# A minibinder against the preprotein translocase subunit Tim44

The target was the preprotein translocase subunit Tim44 from Sphingomonadales.

Target sequence: MEQPDPSGQNRQPVNPRGTEGSQLAPRPRELAQAEPNTFDNSAEAGVRAIIAADRRFDVAQFLAGSKAAYTMILEAFWRGDKDELRQLCDEDVFAGFDSAIDARVAAGETITARVIRIEEARIVAASIEGKTSRITVRFLADIASVTRDADGNVIAGTLDDAVETRDLWTFRRDITAPDPD

Starting binder sequence: MIIELEELKELEEISLDELPEEERRKVKRIIIMLYLNGYDDGRLGDYVALRHKGEIYVARYDDEKGEIVYVRKR

Co-folded model of the target and the binder:
Amino acid sequence: MEQPDPSGQNRQPVNPRGTEGSQLAPRPRELAQAEPNTFDNSAEAGVRAIIAADRRFDVAQFLAGSKAAYTMILEAFWRGDKDELRQLCDEDVFAGFDSAIDARVAAGETITARVIRIEEARIVAASIEGKTSRITVRFLADIASVTRDADGNVIAGTLDDAVETRDLWTFRRDITAPDPD
Amino acid sequence: MIIELEELKELEEISLDELPEEERRKVKRIIIMLYLNGYDDGRLGDYVALRHKGEIYVARYDDEKGEIVYVRKR
């Protein structure tokens, strides 16, 4: 279902059922539409196990956070911000970013990039062991990027057109989750 | 806990872009971790109220921009 946005409110009038009154209760964000492609069928049992063990887990809220984390981590990577990456990433993931950043710096290269939008974020695997859950999300994102050499010449990419990128990221949560890092 | 509608009327909108860049990143990181760990104290439309260390953050995820819009700083 698609609808164009008006410049101030260009949508057709909302359905006659007013949306006055505010939603003050915590979750759930009920089926606002017919396409809750939030997880694969193969991940359903794992997701249900996490929901049963962790009352704070909400699939929609987790996915919103995961999309924001995806963007923040990539922006830190493109910027070469290892301190931010270390705070957000497990050691093995950080090591990969760390190595790639070092190689880029050694070559004198720079990256300018943006995540244009995340087309899809879907849980493709989920499990819980004791008090730790692991959730793997597949991201389908449109990313525009350009790489320049030390002289400023473009050697890869373009900002004029986004490239579809597919990533699998695994997030770790504790049931009694601590503050970030 | 639940944030009442009257409390939301007292909110001041603060774009993350109005903060110094380092503080902006810190705020985004906190909000992201609250989202990922399920600290949801209430909702109003697409906005989510999140409590962290005595502060209440009201935020939403903007799919078009791929970022979090922060609307309150207490």

All structures and outcomes described here were predicted by computation, and none was measured in an assay.

## The binder's second helix and its neighbors

The first mutant changed binder tyrosine 35 to methionine and glutamate 67 to aspartate. Tyr35, in the second helix, had rested against target Gln61, Ala64 and Gly65, while Glu67, in the fourth strand, had no lasting contact. Compared with the starting design, the pair produced much tighter predicted binding.

Met35 still touched target Gln61 and Gly65. The binder shifted, its Arg25 gaining a salt bridge to target Asp81 and its Arg29 losing a hydrogen bond to target Gln87. A nonpolar side chain without tyrosine's hydroxyl may have suited the surface around the glycine, although neither mutation was tested alone. Both were carried forward.

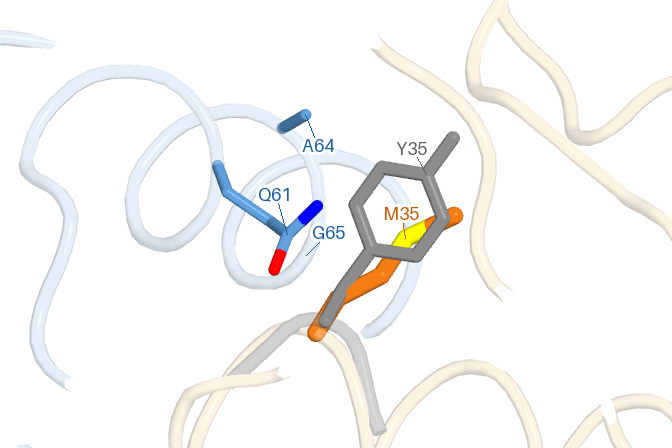
Tyrosine 35 to methionine, with the old side chain gray, the new one orange, and target Gln61, Ala64 and Gly65 blue. In every panel, a dashed line is a polar contact in that particular model; the text goes by what most predictions agree on, which may be fewer bonds.

The next mutant changed arginine 25 to serine, leucine 34 to methionine, methionine 35 to valine and leucine 36 to phenylalanine. Arg25 had paired with target Asp81 and Glu84, Met35 had covered Gln61 and Gly65, and Leu36 had nestled among Phe62, Gly65, Ser66 and Phe171. Leu34 had no regular partner. The mutant was predicted to lose much of its affinity. It could not be placed reliably on the target, so lost charge pairing and crowding at position 36 remained conjectures.

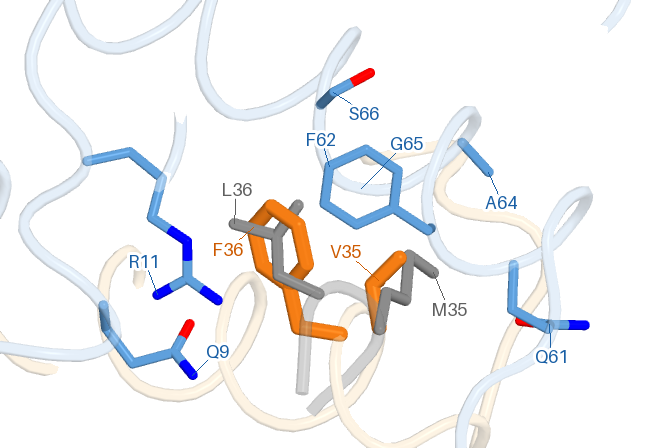
Leucine 36 to phenylalanine and methionine 35 to valine, near target Gln61, Phe62, Gly65 and Ser66.

Leucine 34 to tyrosine was then combined with isoleucine 68 to leucine. Of the old residues, only Ile68 in the fourth strand had consistently touched the target, at Ala68. Predicted affinity after these mutations was reduced. Tyr34 reached target Pro180, Leu68 kept the alanine contact, and binder Arg43 gained a salt bridge to target Asp58, so the contacts did not explain the loss.

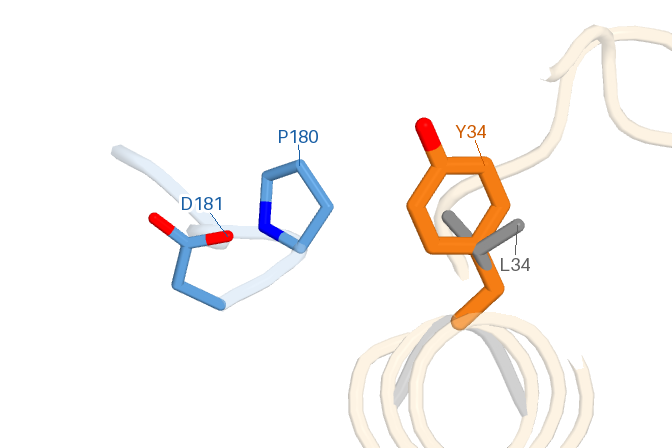
Leucine 34 to tyrosine, beside target Pro180 and Asp181.

Another mutant joined isoleucine 68 to leucine with leucine 34 to aspartate, methionine 35 to threonine and asparagine 37 to tryptophan. Asn37 had made a backbone hydrogen bond with target Arg173, while Met35 and Ile68 had lain along the target helix bearing Gly65 and Ala68. Against the best design so far, this mutant lost heavily on predicted affinity. No dependable model of the complex emerged. Aspartate and threonine form helices poorly and may have unsettled this one.

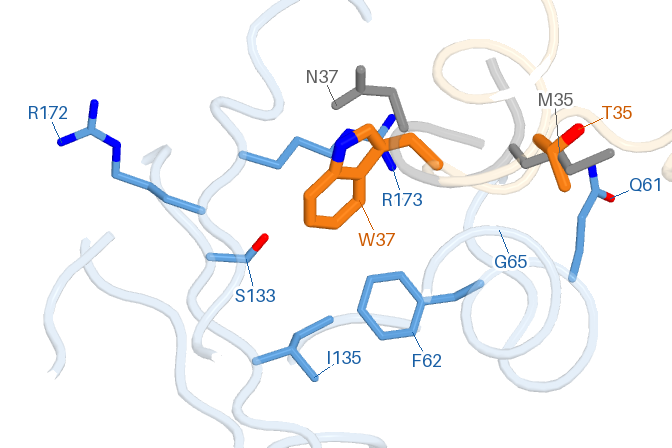
Asparagine 37 to tryptophan and methionine 35 to threonine, near target Gln61, Gly65, Arg172 and Arg173.

## Where the helix and sheet met the target

Arginine 29 to tyrosine was paired with tyrosine 61 to glutamine. Arg29 had leaned on target Met72, Gln87 and Leu88, and Tyr61, in the binder's third strand, had covered target Ala64, Lys67 and Ala68. For this mutant, the computed strength of binding shrank sharply. Its position on the target was uncertain, but glutamine would plausibly cover two alanines less well than an aromatic ring.

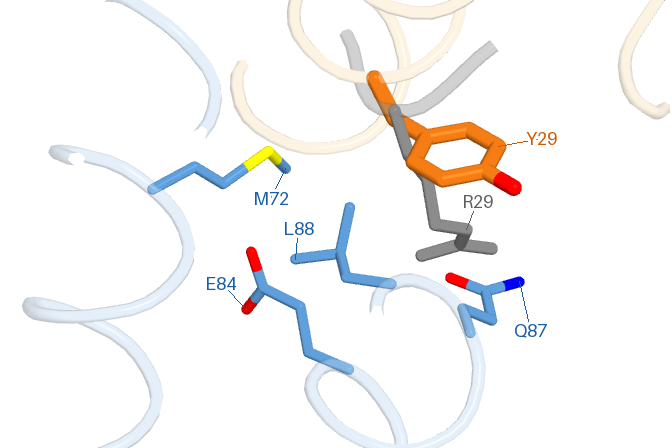
Arginine 29 to tyrosine, with target Met72, Glu84, Gln87 and Leu88.

Methionine 35 to isoleucine came with tyrosine 47 to glutamate. Met35 had lain against target Gln61 and Gly65, and the loop residue Tyr47 had only grazed Gln61. In comparison to the best design so far, the mutant showed a large loss of predicted affinity.

Ile35 scarcely reached the target, and Glu47 found no stable partner. The binder moved, gaining contacts from its Glu64 to target Arg117 and Ile118 but losing the salt bridge to target Asp81 and the hydrogen bond from its Asn37. Isoleucine branches close to the backbone, like the valine and threonine tried earlier, and that shape may have fitted poorly here.

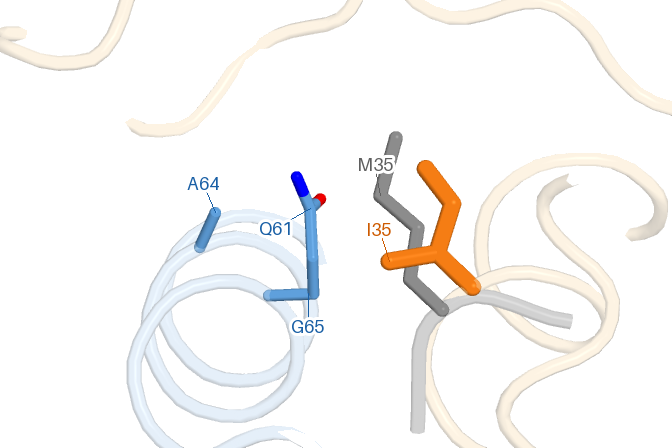
Methionine 35 to isoleucine, facing target Gln61, Ala64 and Gly65.

Lysine 28 to methionine and leucine 36 to isoleucine followed. Lys28 had touched target Met72, and Leu36 had sat among target Phe62, Gly65, Ser66 and Phe171. Compared with the best design so far, these mutations produced much looser modelled binding. Met28 retained the Met72 contact, whereas Ile36 lost Ser66 and the binder shifted. The site may have required leucine's shape as well as its hydrophobicity, though removal of the lysine's charge could also have mattered.

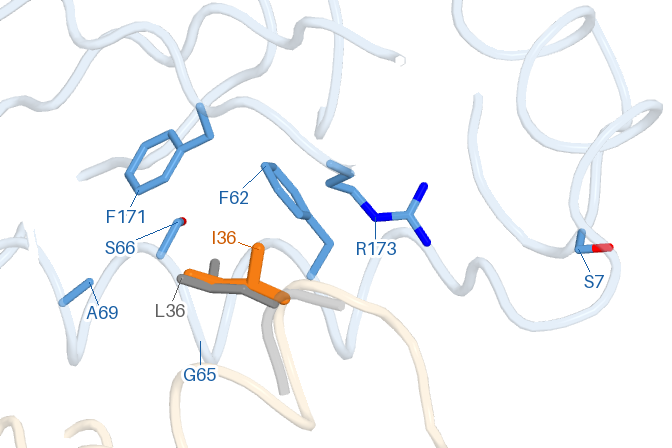
Leucine 36 to isoleucine, among target Phe62, Gly65, Ser66 and Phe171.

Proline 20 to serine and methionine 33 to serine altered a loop residue and a helix residue, neither in sustained contact with the target. This mutant was predicted to keep about the affinity of the best design so far. Neither serine engaged the target, which probably explained the tolerance. The mutations were not retained.

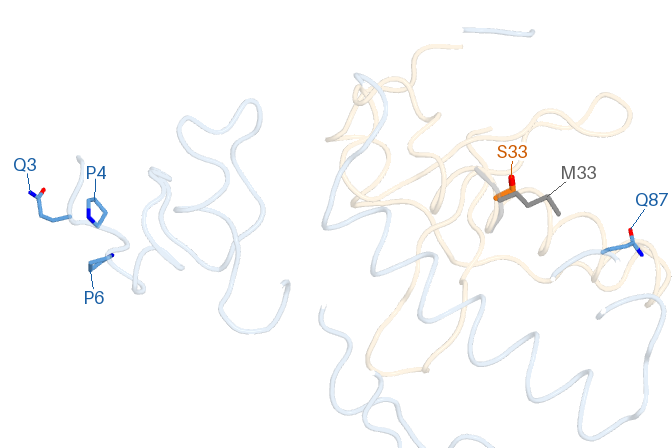
Methionine 33 to serine, with target Gln3, Pro4, Pro6 and Gln87.

Arginine 29 to glutamine was combined with leucine 36 to tyrosine. Arg29 had touched target Met72, Gln87 and Leu88, and Leu36 had occupied the site beside target Phe62 and Phe171. Expected affinity after these mutations was greatly reduced.

Gln29 no longer reached Gln87. Tyr36 kept both phenylalanine contacts and hydrogen-bonded to the backbone of target Arg172, but gave up Gly65 and Ser66. The salt bridge to target Asp81 also disappeared. The ring may have been too large to settle where leucine had.

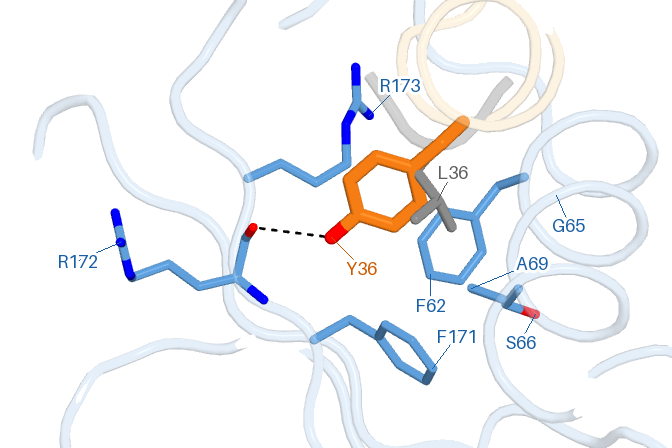
Leucine 36 to tyrosine, among target Phe62, Phe171, Arg172 and Arg173.

## The binder's loops and strands

Tyrosine 47 to asparagine and tyrosine 61 to valine replaced one ring that had brushed target Gln61 and another that had spanned target Ala64, Lys67 and Ala68. Against the best design so far, the mutant lost by a wide margin on computed affinity. The binder shifted, Asn47 held no contact, and Val61 reached only Ala64. As with glutamine at position 61, the loss of a broad, flat side chain was a plausible cause.

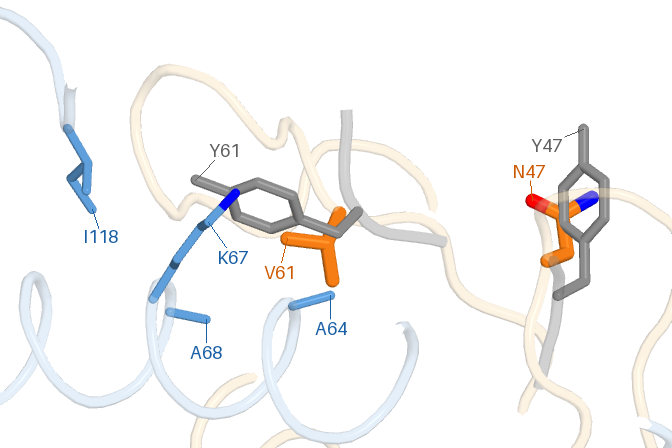
Tyrosine 61 to valine and tyrosine 47 to asparagine, with target Ala64, Lys67, Ala68 and Ile118.

Glycine 38 to aspartate accompanied aspartate 63 to tyrosine. Gly38, just past the second helix, had lightly touched target Arg56, Gln61 and Arg173, while Asp63 had formed a salt bridge with target Lys67. The predicted strength of binding fell steeply. No reliable placement was found. Tyrosine could not have preserved the salt bridge, and the loop may have needed glycine's small size or backbone freedom.

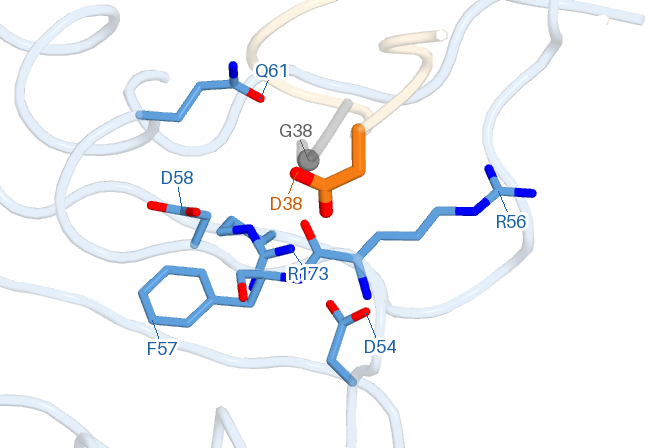
Glycine 38 to aspartate, overlaid on the earlier design's pose, near target Arg56, Asp58, Gln61 and Arg173.

Tyrosine 39 to serine was tried with leucine 50 to lysine. Tyr39 had made a backbone hydrogen bond with target Gln61, and Leu50, in the second strand, had skimmed target Asp181. Relative to the best design so far, this binder showed a large loss of modelled affinity.

Ser39 only grazed target Arg56, and Lys50 had no regular partner. The binder moved, losing its salt bridge to target Asp81 and the contact between its Tyr61 and target Ala64. The larger nonpolar surfaces of the old residues may have helped to hold the binding face in shape.

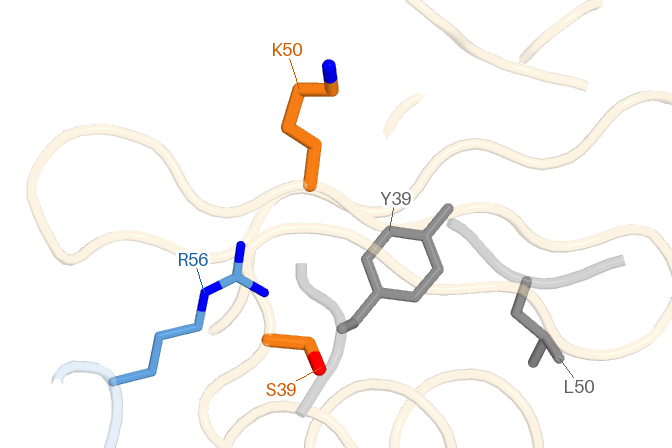
Tyrosine 39 to serine and leucine 50 to lysine, with the old binder overlaid on the new pose beside target Arg56.

The next mutant changed isoleucine 30 to alanine, methionine 35 to phenylalanine, glycine 66 to asparagine and isoleucine 68 to leucine. Ile30 and Gly66 had lacked lasting contacts, Met35 had touched target Gln61 and Gly65, and Ile68 had rested on target Ala68. Compared with the best design so far, the mutations produced tighter predicted binding.

Phe35 covered target Gln61, Ala64 and Gly65, and Asn66, in the fourth strand, hydrogen-bonded to the backbone of target Ile116. Ala30 stayed free, Leu68 made only glancing contact, and binder Arg29 regained its hydrogen bond to target Gln87. A ring without a hydroxyl and a new polar anchor could each have helped, but their effects were not separated. All four mutations were carried forward.

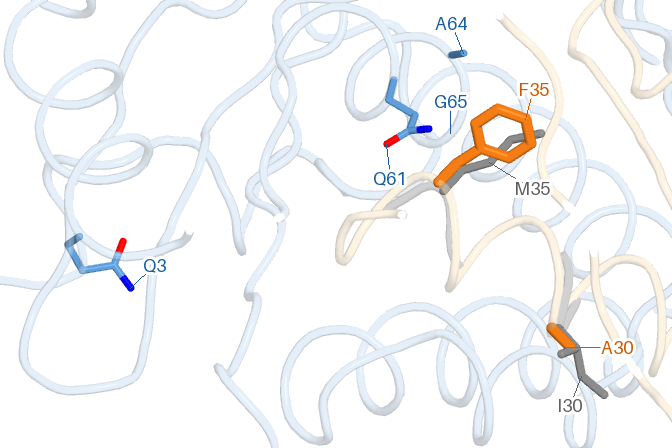
Methionine 35 to phenylalanine and isoleucine 30 to alanine, with target Gln3, Gln61, Ala64 and Gly65.

## The arginines facing the target's acidic patch

Arginine 25 to glutamine was paired with leucine 68 to glutamate. Arg25 had formed a salt bridge with target Asp81 and touched Met72 and Glu84, close to the like charge of Arg79. Leu68 had brushed target Ala68. The mutant was expected to lose much of the affinity of the new best design. Both replacements made only faint contact. The arginine's salt bridge and reach may have outweighed any repulsion, and glutamate may have been ill suited to a place beside alanine.

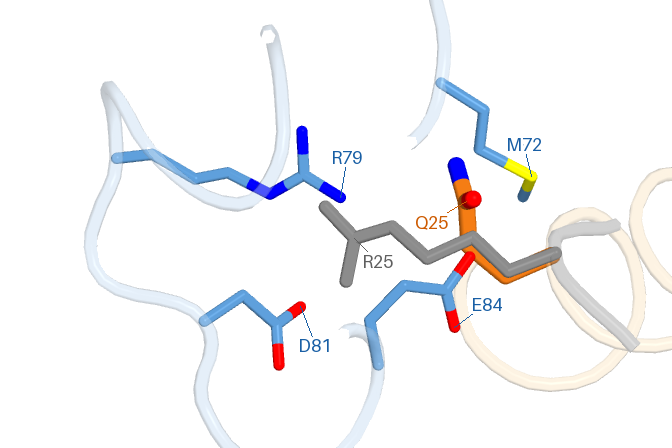
Arginine 25 to glutamine, with target Met72, Arg79, Asp81 and Glu84.

Another mutant changed arginine 29 to glutamine, asparagine 37 to threonine, valine 48 to isoleucine and tyrosine 61 to leucine. Arg29 had by now paired with target Glu84 and hydrogen-bonded to Gln87. Asn37 had bonded to target Arg173, Val48 had grazed Gln61, and Tyr61 had covered Ala64, Lys67 and Ala68. Predicted affinity after these mutations was much reduced.

The binder shifted, and Gln29 and Thr37 lacked their predecessors' polar bonds. Ile48 changed little, while Leu61, like valine before it, reached only target Ala64. Several losses probably added together.

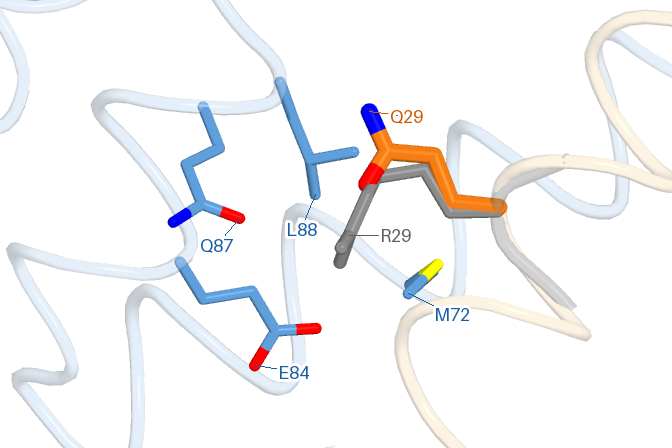
Arginine 29 to glutamine, facing target Met72, Glu84, Gln87 and Leu88.

Arginine 29 to lysine and glycine 38 to leucine replaced the partner of target Glu84 and Gln87 and a loop residue that had skimmed target Arg56, Gln61 and Arg173. Against the best design so far, the mutant lost heavily on predicted affinity.

Lys29 kept the hydrogen bond to Gln87 but not the salt bridge, and Leu38 pressed against Gln61. Binder Arg25 and Asn37 lost their bonds to target Asp81 and Arg173, respectively. Positive charge alone may not have replaced arginine's geometry, or the leucine may have distorted the loop.

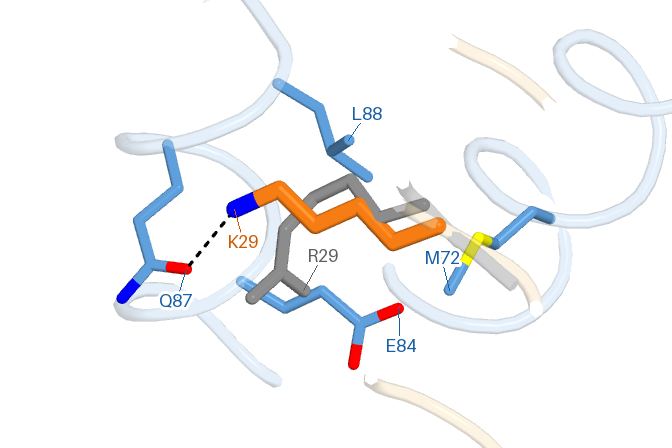
Arginine 29 to lysine, beside target Met72, Glu84, Gln87 and Leu88.

## The interface as a whole

The best design overall carried Ala30, Phe35, Asn66, Asp67 and Leu68, and was predicted to bind far better than the starting design.

Final binder sequence: MIIELEELKELEEISLDELPEEERRKVKRAIIMLFLNGYDDGRLGDYVALRHKGEIYVARYDDEKNDLVYVRKR

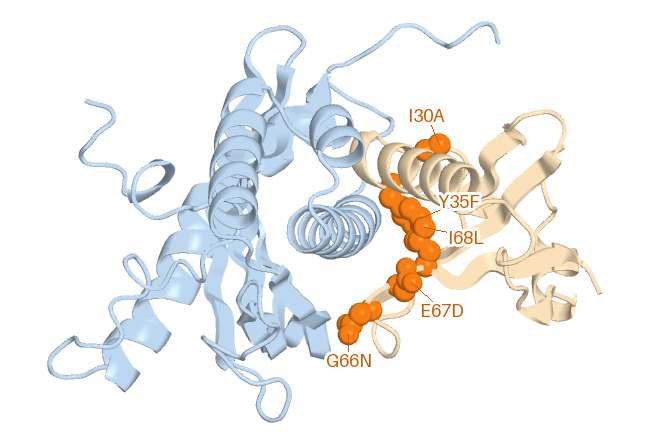
The final complex, with the target pale blue, the binder pale orange and the side chains that differed from the start as orange spheres.

The predictions favored a nonpolar center laid over the small residues of a target helix. Binder Ile32 covered target Ala68, Ala69 and Met72, phenylalanine or methionine at position 35 covered Gly65, and Leu36 fitted beside Phe62 and Phe171. The ring of binder Tyr61 spanned target Ala64, Lys67 and Ala68. Around this center, they favored binder arginines at 25 and 29 facing target Asp81 and Glu84, an aspartate at 63 facing Lys67, and hydrogen bonds from binder Asn37, Tyr39 and Asn66.

The predictions disfavored mutants that replaced either arginine, Leu36, Gly38 or Tyr61, or that put valine, threonine or isoleucine at position 35. Each of those changes came with others, so the firmest cautions were those that recurred across different mutants.